# Nanobody substitutions against ribosomal protein bS18

This site on small ribosomal subunit protein bS18 from Petrotoga mobilis posed a mixed chemical problem. Nonpolar side chains lay among lysines, next to a loop that ended in a glutamate. A binder had to cover the greasy surface while leaving the charges either paired or in water.

Target sequence: MAYVKKERKRIKKCKLCRDNVEYIDYKDVRKLKEFMNDKGKILPKRINGNCAKHQRMVRTAIQRARKMMLVPYVNE

Starting nanobody (VHH): QLQLVESGGGLVQAGGSLRLSCTASGSGYVLGWFRQGPGKEREFVAYISSNYGRAYYADSVKGRFTISRDNAKNTLYLQMNSLKSEDTAVYYCAARSPYTFGAAVWGKGTRVTVSS

Backbone model:
Amino acid sequence: MAYVKKERKRIKKCKLCRDNVEYIDYKDVRKLKEFMNDKGKILPKRINGNCAKHQRMVRTAIQRARKMMLVPYVNE
Amino acid sequence: QLQLVESGGGLVQAGGSLRLSCTASGSGYVLGWFRQGPGKEREFVAYISSNYGRAYYADSVKGRFTISRDNAKNTLYLQMNSLKSEDTAVYYCAARSPYTFGAAVWGKGTRVTVSS
Repeated sequence: MAYVKKERKRIKKCKLCRDNVEYIDYKDVRKLKEFMNDKGKILPKRINGNCAKHQRMVRTAIQRARKMMLVPYVNE
Repeated sequence: QLQLVESGGGLVQAGGSLRLSCTASGSGYVLGWFRQGPGKEREFVAYISSNYGRAYYADSVKGRFTISRDNAKNTLYLQMNSLKSEDTAVYYCAARSPYTFGAAVWGKGTRVTVSS
């Protein structure tokens, strides 16, 4: 029931949804840091304030950035 | 001030082996190998942590390449076995301080050509 109705409210508390974000640039290190802690862990969706879709986008961008050594891995 | 000097590249037959080295002018860095093949973007190959020696590998090289480091010599190694033509690339050493954000320091690269 909590999932079914979208006409109720909304739920635009995800900042990325509000801004109609369709992709996240993995080279934008300053932006990616907002979704990570000091040790390079990706913060949980709840903490980031992201919807599930955008949290997946954030994770993908951070994983790409890790592979280019732009942001840290957790176990460094 | 950090300097990275790669060596060990060359021409090798498919199925052969080659060992790359990268000497850093300092210690305590996260070190990694990357490569750029003809007409391709630079891609991750392997990296090794500064503290625990934990290694991470791209799927395309798992089981064939081994990354290691000698902390006494500040030297990073990449042992490449069972080489394939798709491994042909310029191989780069890269370094970054642990848990930092932003650009890494990159070496100038060493060329590896795998002939069939």

All structures and outcomes were computed by a model, not measured. Numbering runs sequentially along each chain and follows no antibody scheme. Each mutant was made from, and compared with, the template, meaning the top-ranked design at that point.

## 1. A94->F/R96->L/A103->F

In the binder's CDR3 loop, R96 formed a salt bridge with target E76, hydrogen-bonded to the M69 backbone and lay against M69 and P72. Binder A94 and A103 grazed target M69 and L70, respectively. The mutant ranked worse, and the model could not place it reliably. Losing arginine's polar bonds was a plausible cause, though the added rings may also have crowded the site.

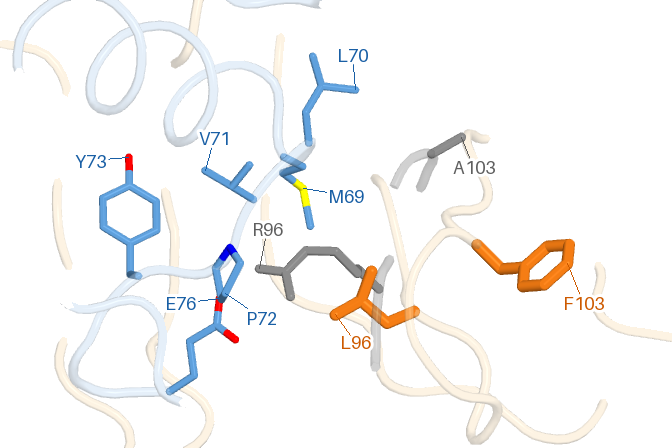
R96->L/A103->F laid onto the template's pose near target M69, L70 and E76, with old side chains gray, new ones orange and target residues blue. Each close-up shows one of several predicted models, with close polar atoms joined by dashes; a bond that most other predictions lack is treated as absent in the text.

## 2. L31->M

Binder L31, in CDR1, had no lasting contact with the target. Methionine brought a predicted loss and an uncertain pose. The contacts did not explain this, although the leucine may have supported the loop's shape.

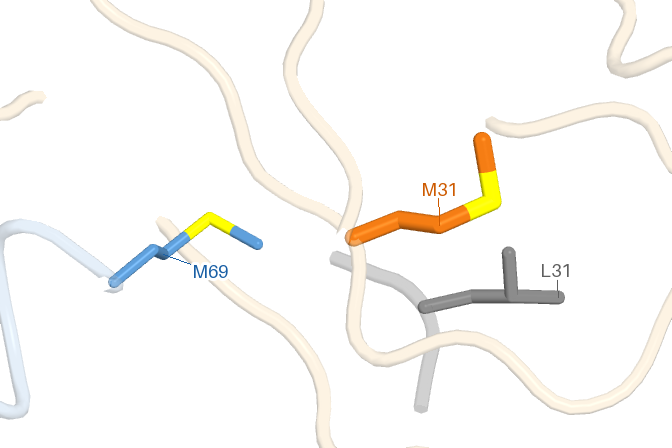
L31->M with target M69.

## 3. R54->K/R96->E/F101->Y

Binder R54 in CDR2 made no steady contact, R96 paired with target E76, and F101 sat among target V29, K33, M36, V71 and P72. By the model, this mutant was less likely to bind. No dependable pose emerged. Glutamate would face a like charge and tyrosine would bring a hydroxyl into a largely nonpolar patch, so either could have hurt.

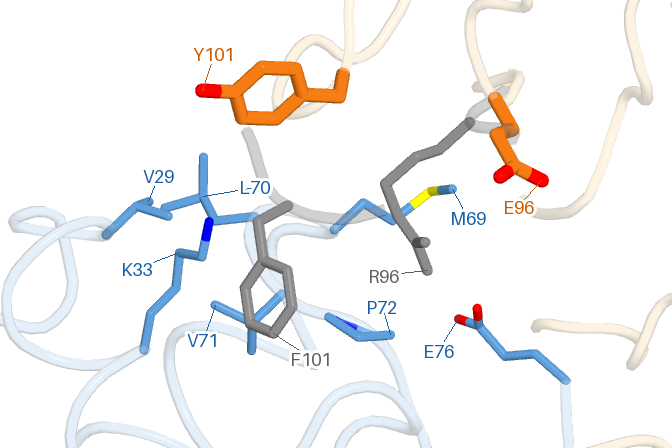
R96->E/F101->Y laid onto the template's pose, with target V29, K33, P72 and E76.

## 4. Y99->K/F101->I

Binder Y99 lay against target K39 and E76 and hydrogen-bonded to the backbone of V74 and E76, while binder F101 covered the nonpolar patch. The modelled interface deteriorated, leaving the new contacts unresolved. Removing both CDR3 rings probably cost packing, but their shares could not be separated.

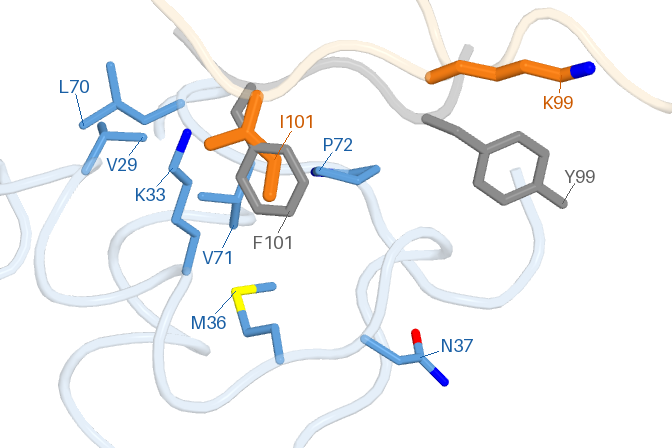
Y99->K/F101->I near target V29, K33, M36 and P72.

## 5. V30->H/G53->S/T100->Y

V30 in CDR1 rested against target E76, binder G53 had no regular partner, and binder T100 brushed target V71 and P72. The combination ranked worse and gave no trustworthy complex. Histidine may have fitted poorly in valine's place, though it was not tested alone.

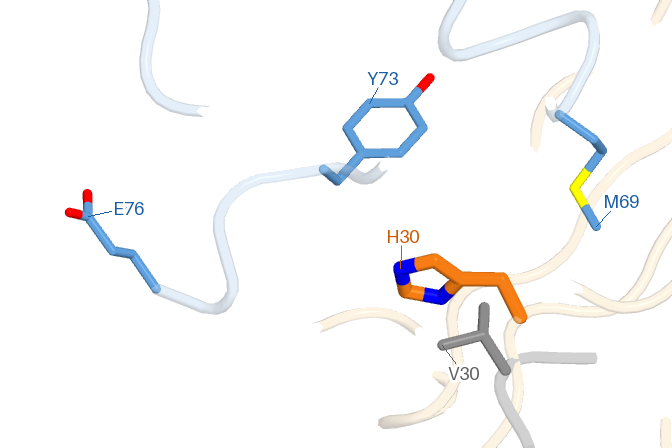
V30->H with target M69, Y73 and E76.

## 6. G102->W/A104->V

Binder G102 shared a backbone-to-backbone hydrogen bond with target L70, and binder A104 lightly touched target M69. The result was a predicted loss, with the placement in doubt. Glycine lets backbones approach closely, and tryptophan may have obstructed that approach.

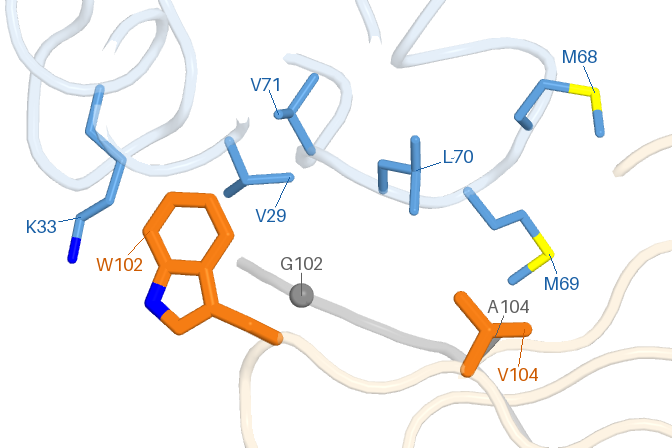
G102->W/A104->V laid onto the template's pose, near target M68, M69 and L70.

## 7. V30->K

This substitution changed only the binder valine that lay against target E76. The model judged the mutant less likely to bind. Its pose was too uncertain to show any salt bridge. The position may have suited a compact side chain more than a long one, even one of complementary charge.

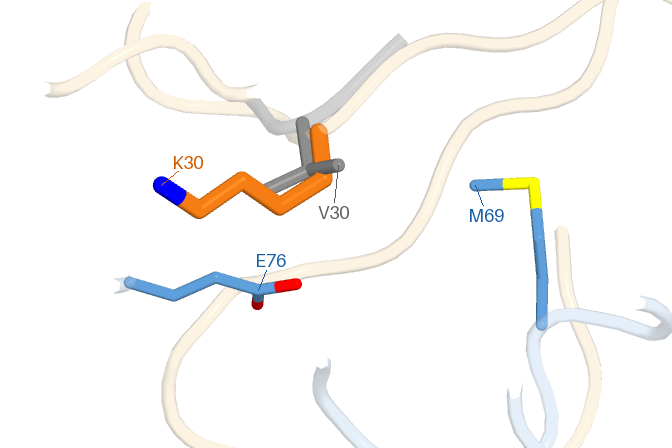
V30->K with target M69 and E76.

## 8. A94->S/A95->V

Both alanines stood at the base of CDR3, just within reach of target M69. The mutant ranked worse and could not be positioned with confidence. Added polarity or branching might have disturbed the footing of the loop.

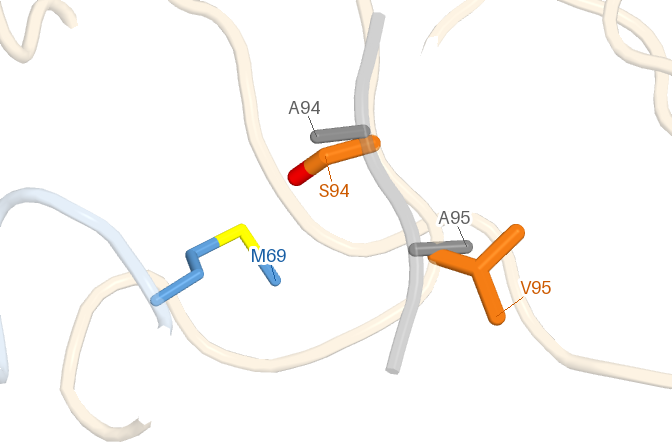
A94->S/A95->V laid onto the template's pose beside target M69.

## 9. V30->S/F101->V

Binder V30 met target E76, and binder F101 spanned the patch between target V29 and P72. The modelled interface deteriorated, and no clear arrangement remained. Both substitutions removed nonpolar surface, a likely cost that could not be assigned to either alone.

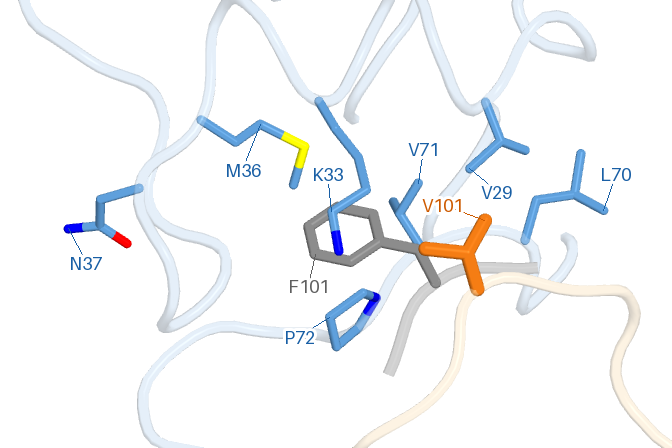
F101->V facing target V29, K33, M36, V71 and P72.

## 10. N51->S/F101->I

N51 in CDR2 hydrogen-bonded to the backbone of target E76, while binder F101 occupied the nonpolar patch. A predicted loss followed, without a reliable pose. Serine may have been too short for the bond, or isoleucine a poor substitute for a broad, flat ring.

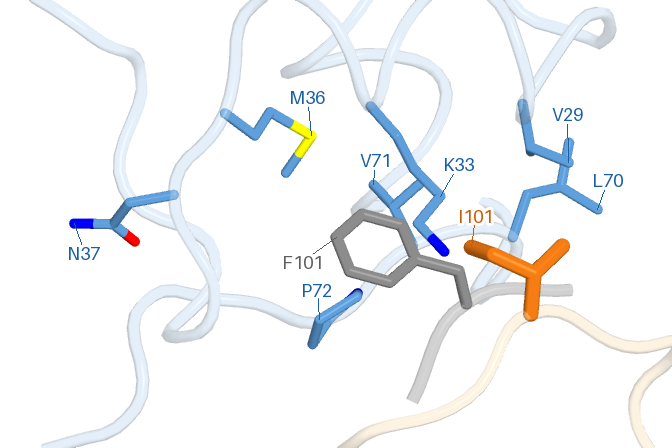
F101->I facing target V29, K33, M36, V71 and P72.

## 11. Y52->G/T100->Y/A104->P

Binder Y52 had no stable target contact. In CDR3, T100 skimmed target V71 and P72, and A104 just reached target M69. This mutant ranked far better and became the template.

P104 now pressed against target M69, whereas binder G52 stayed out of contact and Y100 only brushed target L70, V71 and P72. Elsewhere, binder Y47 gained packing with target M69 and E76, plus a hydrogen bond to E76. Proline offers a nonpolar ring and restricts the backbone, so it may have both covered the methionine and steadied CDR3. This mutant alone could not apportion the credit.

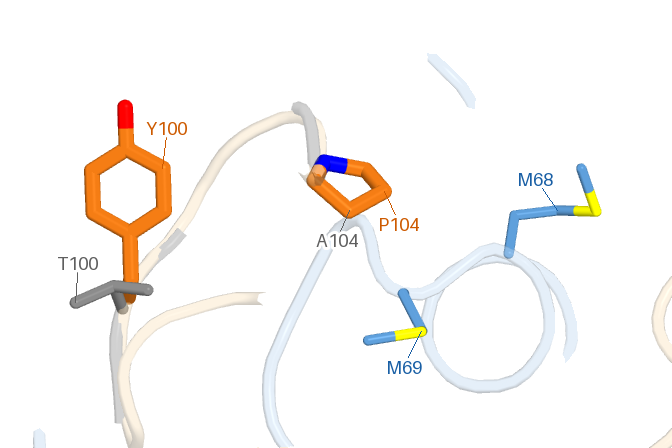
T100->Y/A104->P with target M68 and M69.

## 12. G32->M

Binder G32, just after CDR1, made glancing contact with target M69. With methionine there, the design was far less likely to bind, by the model. The pose became uncertain, perhaps because the new side chain claimed space needed by the target's own methionine.

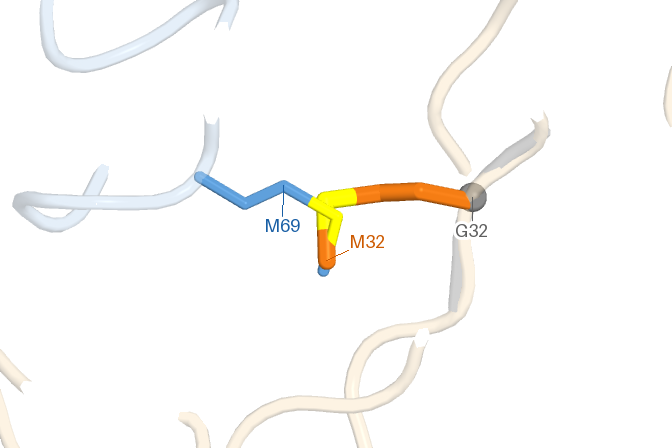
G32->M laid onto the template's pose beside target M69.

## 13. P104->A

This reversion removed the binder proline that lay against target M69, keeping binder G52 and Y100. The predicted loss was large, and the model no longer settled on a complex. The comparison isolated P104 as important to this template, probably through packing, loop stiffness or both.

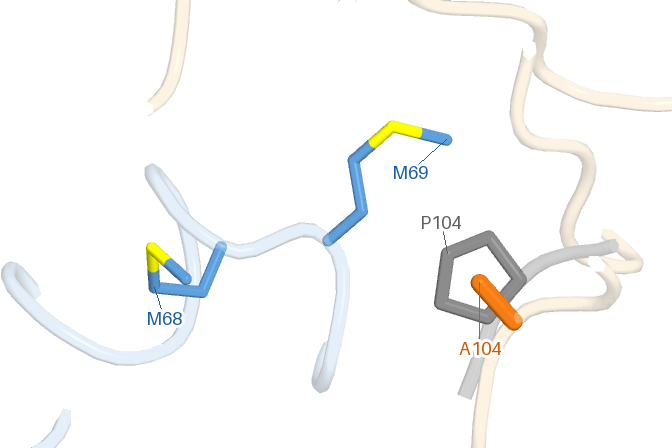
P104->A with target M68 and M69.

## 14. S97->R

S97 in CDR3 only grazed target E76. The modelled interface improved, and R97 was carried forward. Arginine also made only marginal contact with E76, and binder S50 lost a hydrogen bond to that residue's backbone. The contacts thus left the gain unexplained, although longer-range attraction to the acidic chain end was possible.

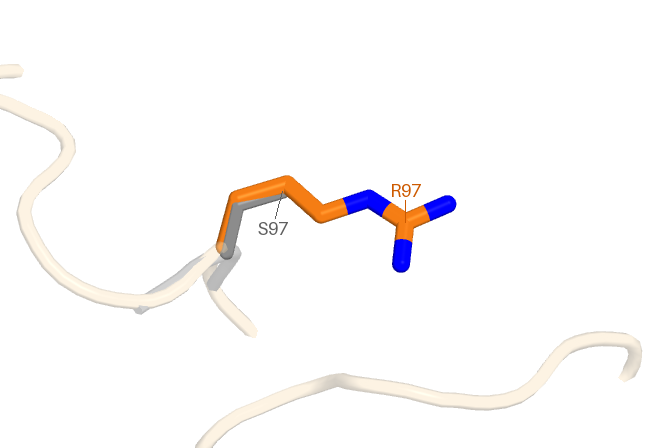
S97->R, with no target residue close enough to be drawn.

## 15. V30->N/R96->W

Binder V30 and R96 both met target E76, the arginine through a salt bridge, and R96 also packed with target M69 and bonded to its backbone. The mutant ranked far worse and had no credible placement. Tryptophan cannot supply that salt bridge, which fitted the earlier losses involving R96, though that residue was never changed alone.

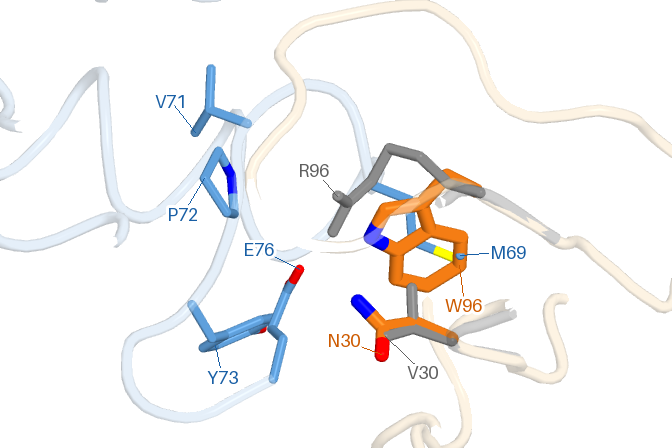
V30->N/R96->W laid onto the template's pose, near target M69, P72 and E76.

## 16. Y99->N/P104->A

Binder Y99 lay along target K39, N75 and E76 and hydrogen-bonded to E76, while binder P104 covered target M69. The modelled interface deteriorated sharply. N99 kept only its backbone hydrogen bond to target E76, and A104 scarcely reached target M69, although binder S50 regained its bond to the E76 backbone. Lost packing was the likely cause. Since P104->A had been costly alone, the share due to Y99 remained unclear.

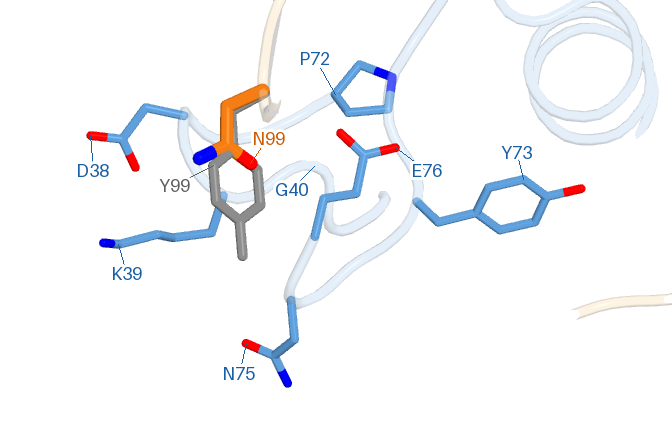
Y99->N near target K39, N75 and E76.

## 17. S50->Y/R54->G/Y100->T

In this template, binder R54 rested on target N75. Binder S50 lightly touched target E76, as binder Y100 did target L70, V71 and P72. The model rated the mutant less likely to bind. Y50 and T100 kept those faint contacts, but G54 made none, and binder P98 no longer packed against target E76. Thinner coverage of the target's tail may have accounted for the loss.

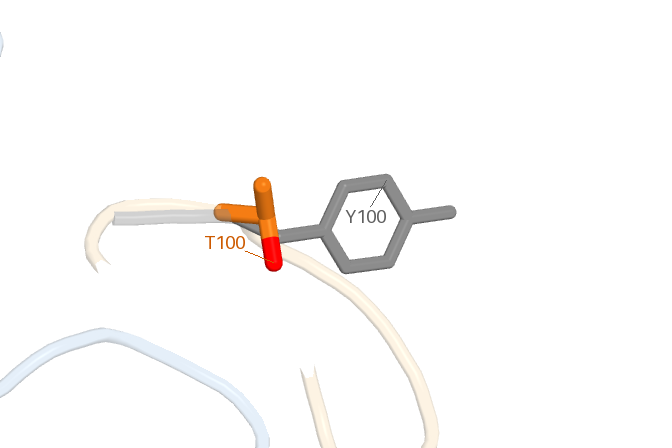
Y100->T, with no target residue near enough to be drawn.

## 18. A55->T/A103->S

A55 in CDR2 had no persistent target contact, and A103 in CDR3 lay at the edge of target L70. The pair gave a predicted gain, and both entered the template. Contacts were essentially unchanged and offered no explanation. Small hydroxyl side chains may simply have suited these peripheral positions.

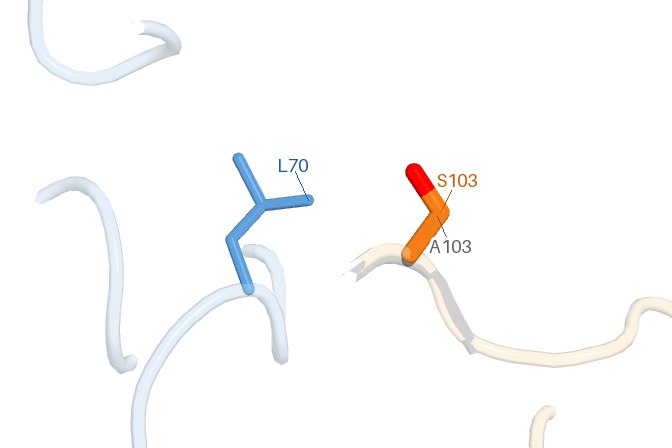
A103->S beside target L70.

## 19. Y47->L

Binder Y47, in the framework just before CDR2, lay against target Y73 and E76 and hydrogen-bonded to E76. Leucine ranked worse and was not kept. It contacted target M69 and Y73 but lost E76, while binder S50 regained its bond to the E76 backbone. Nonpolar packing apparently could not replace tyrosine's reach and hydroxyl.

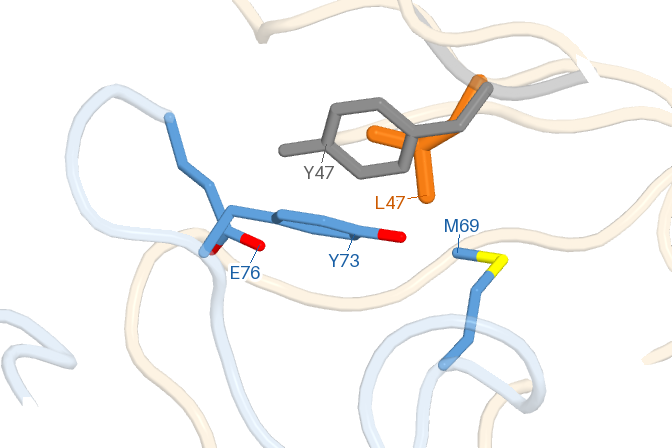
Y47->L with target M69, Y73 and E76.

## The final design

Mutant 18 was the best overall and ranked far better than the start. It carried Y52->G/A55->T/S97->R/T100->Y/A103->S/A104->P, and its interface was predicted with confidence.

Final sequence: QLQLVESGGGLVQAGGSLRLSCTASGSGYVLGWFRQGPGKEREFVAYISSNGGRTYYADSVKGRFTISRDNAKNTLYLQMNSLKSEDTAVYYCAARRPYYFGSPVWGKGTRVTVSS

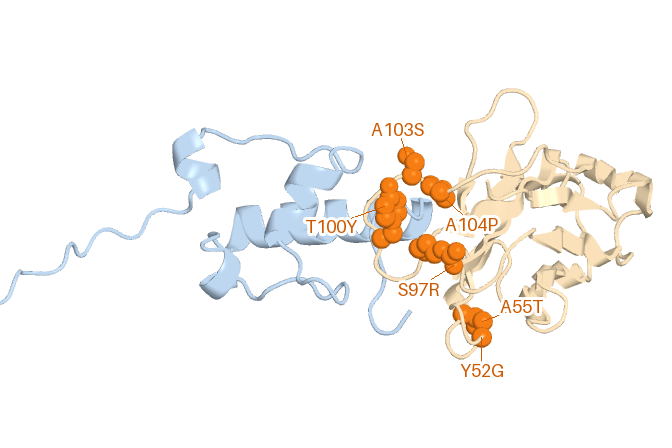
The final complex, with the target pale blue, the binder pale orange and side chains that differ from the start as orange spheres.

## What the target wants from a binder

The predictions favored a close nonpolar fit around target M69. Proline at binder position 104 had the clearest support, together with glycine at 32, which presumably left room for the methionine. Binder A94 and F34 also lined this spot, and F34 and F44 covered target K67, though neither ring was varied.

Around target E76, the predictions favored polar partners backed by packing: binder Y47 for its ring and hydroxyl, R96 for its salt bridge, Y99 along the tail and a compact V30. Arginine at 97 ranked above serine without making a firm contact. Binder F101 covered the patch of target V29, K33, M36, V71 and P72, and binder G102 paired with the backbone of target L70. The case for R96, Y99, F101 and G102 rested on contacts and combined substitutions only.

The model disfavored mutants that removed the proline, the interface aromatics or the charge at 96, as well as those that enlarged binder positions 30, 32, 94 or 102. It also preferred leucine to methionine at 31, so a position without a steady target contact was not necessarily free to change.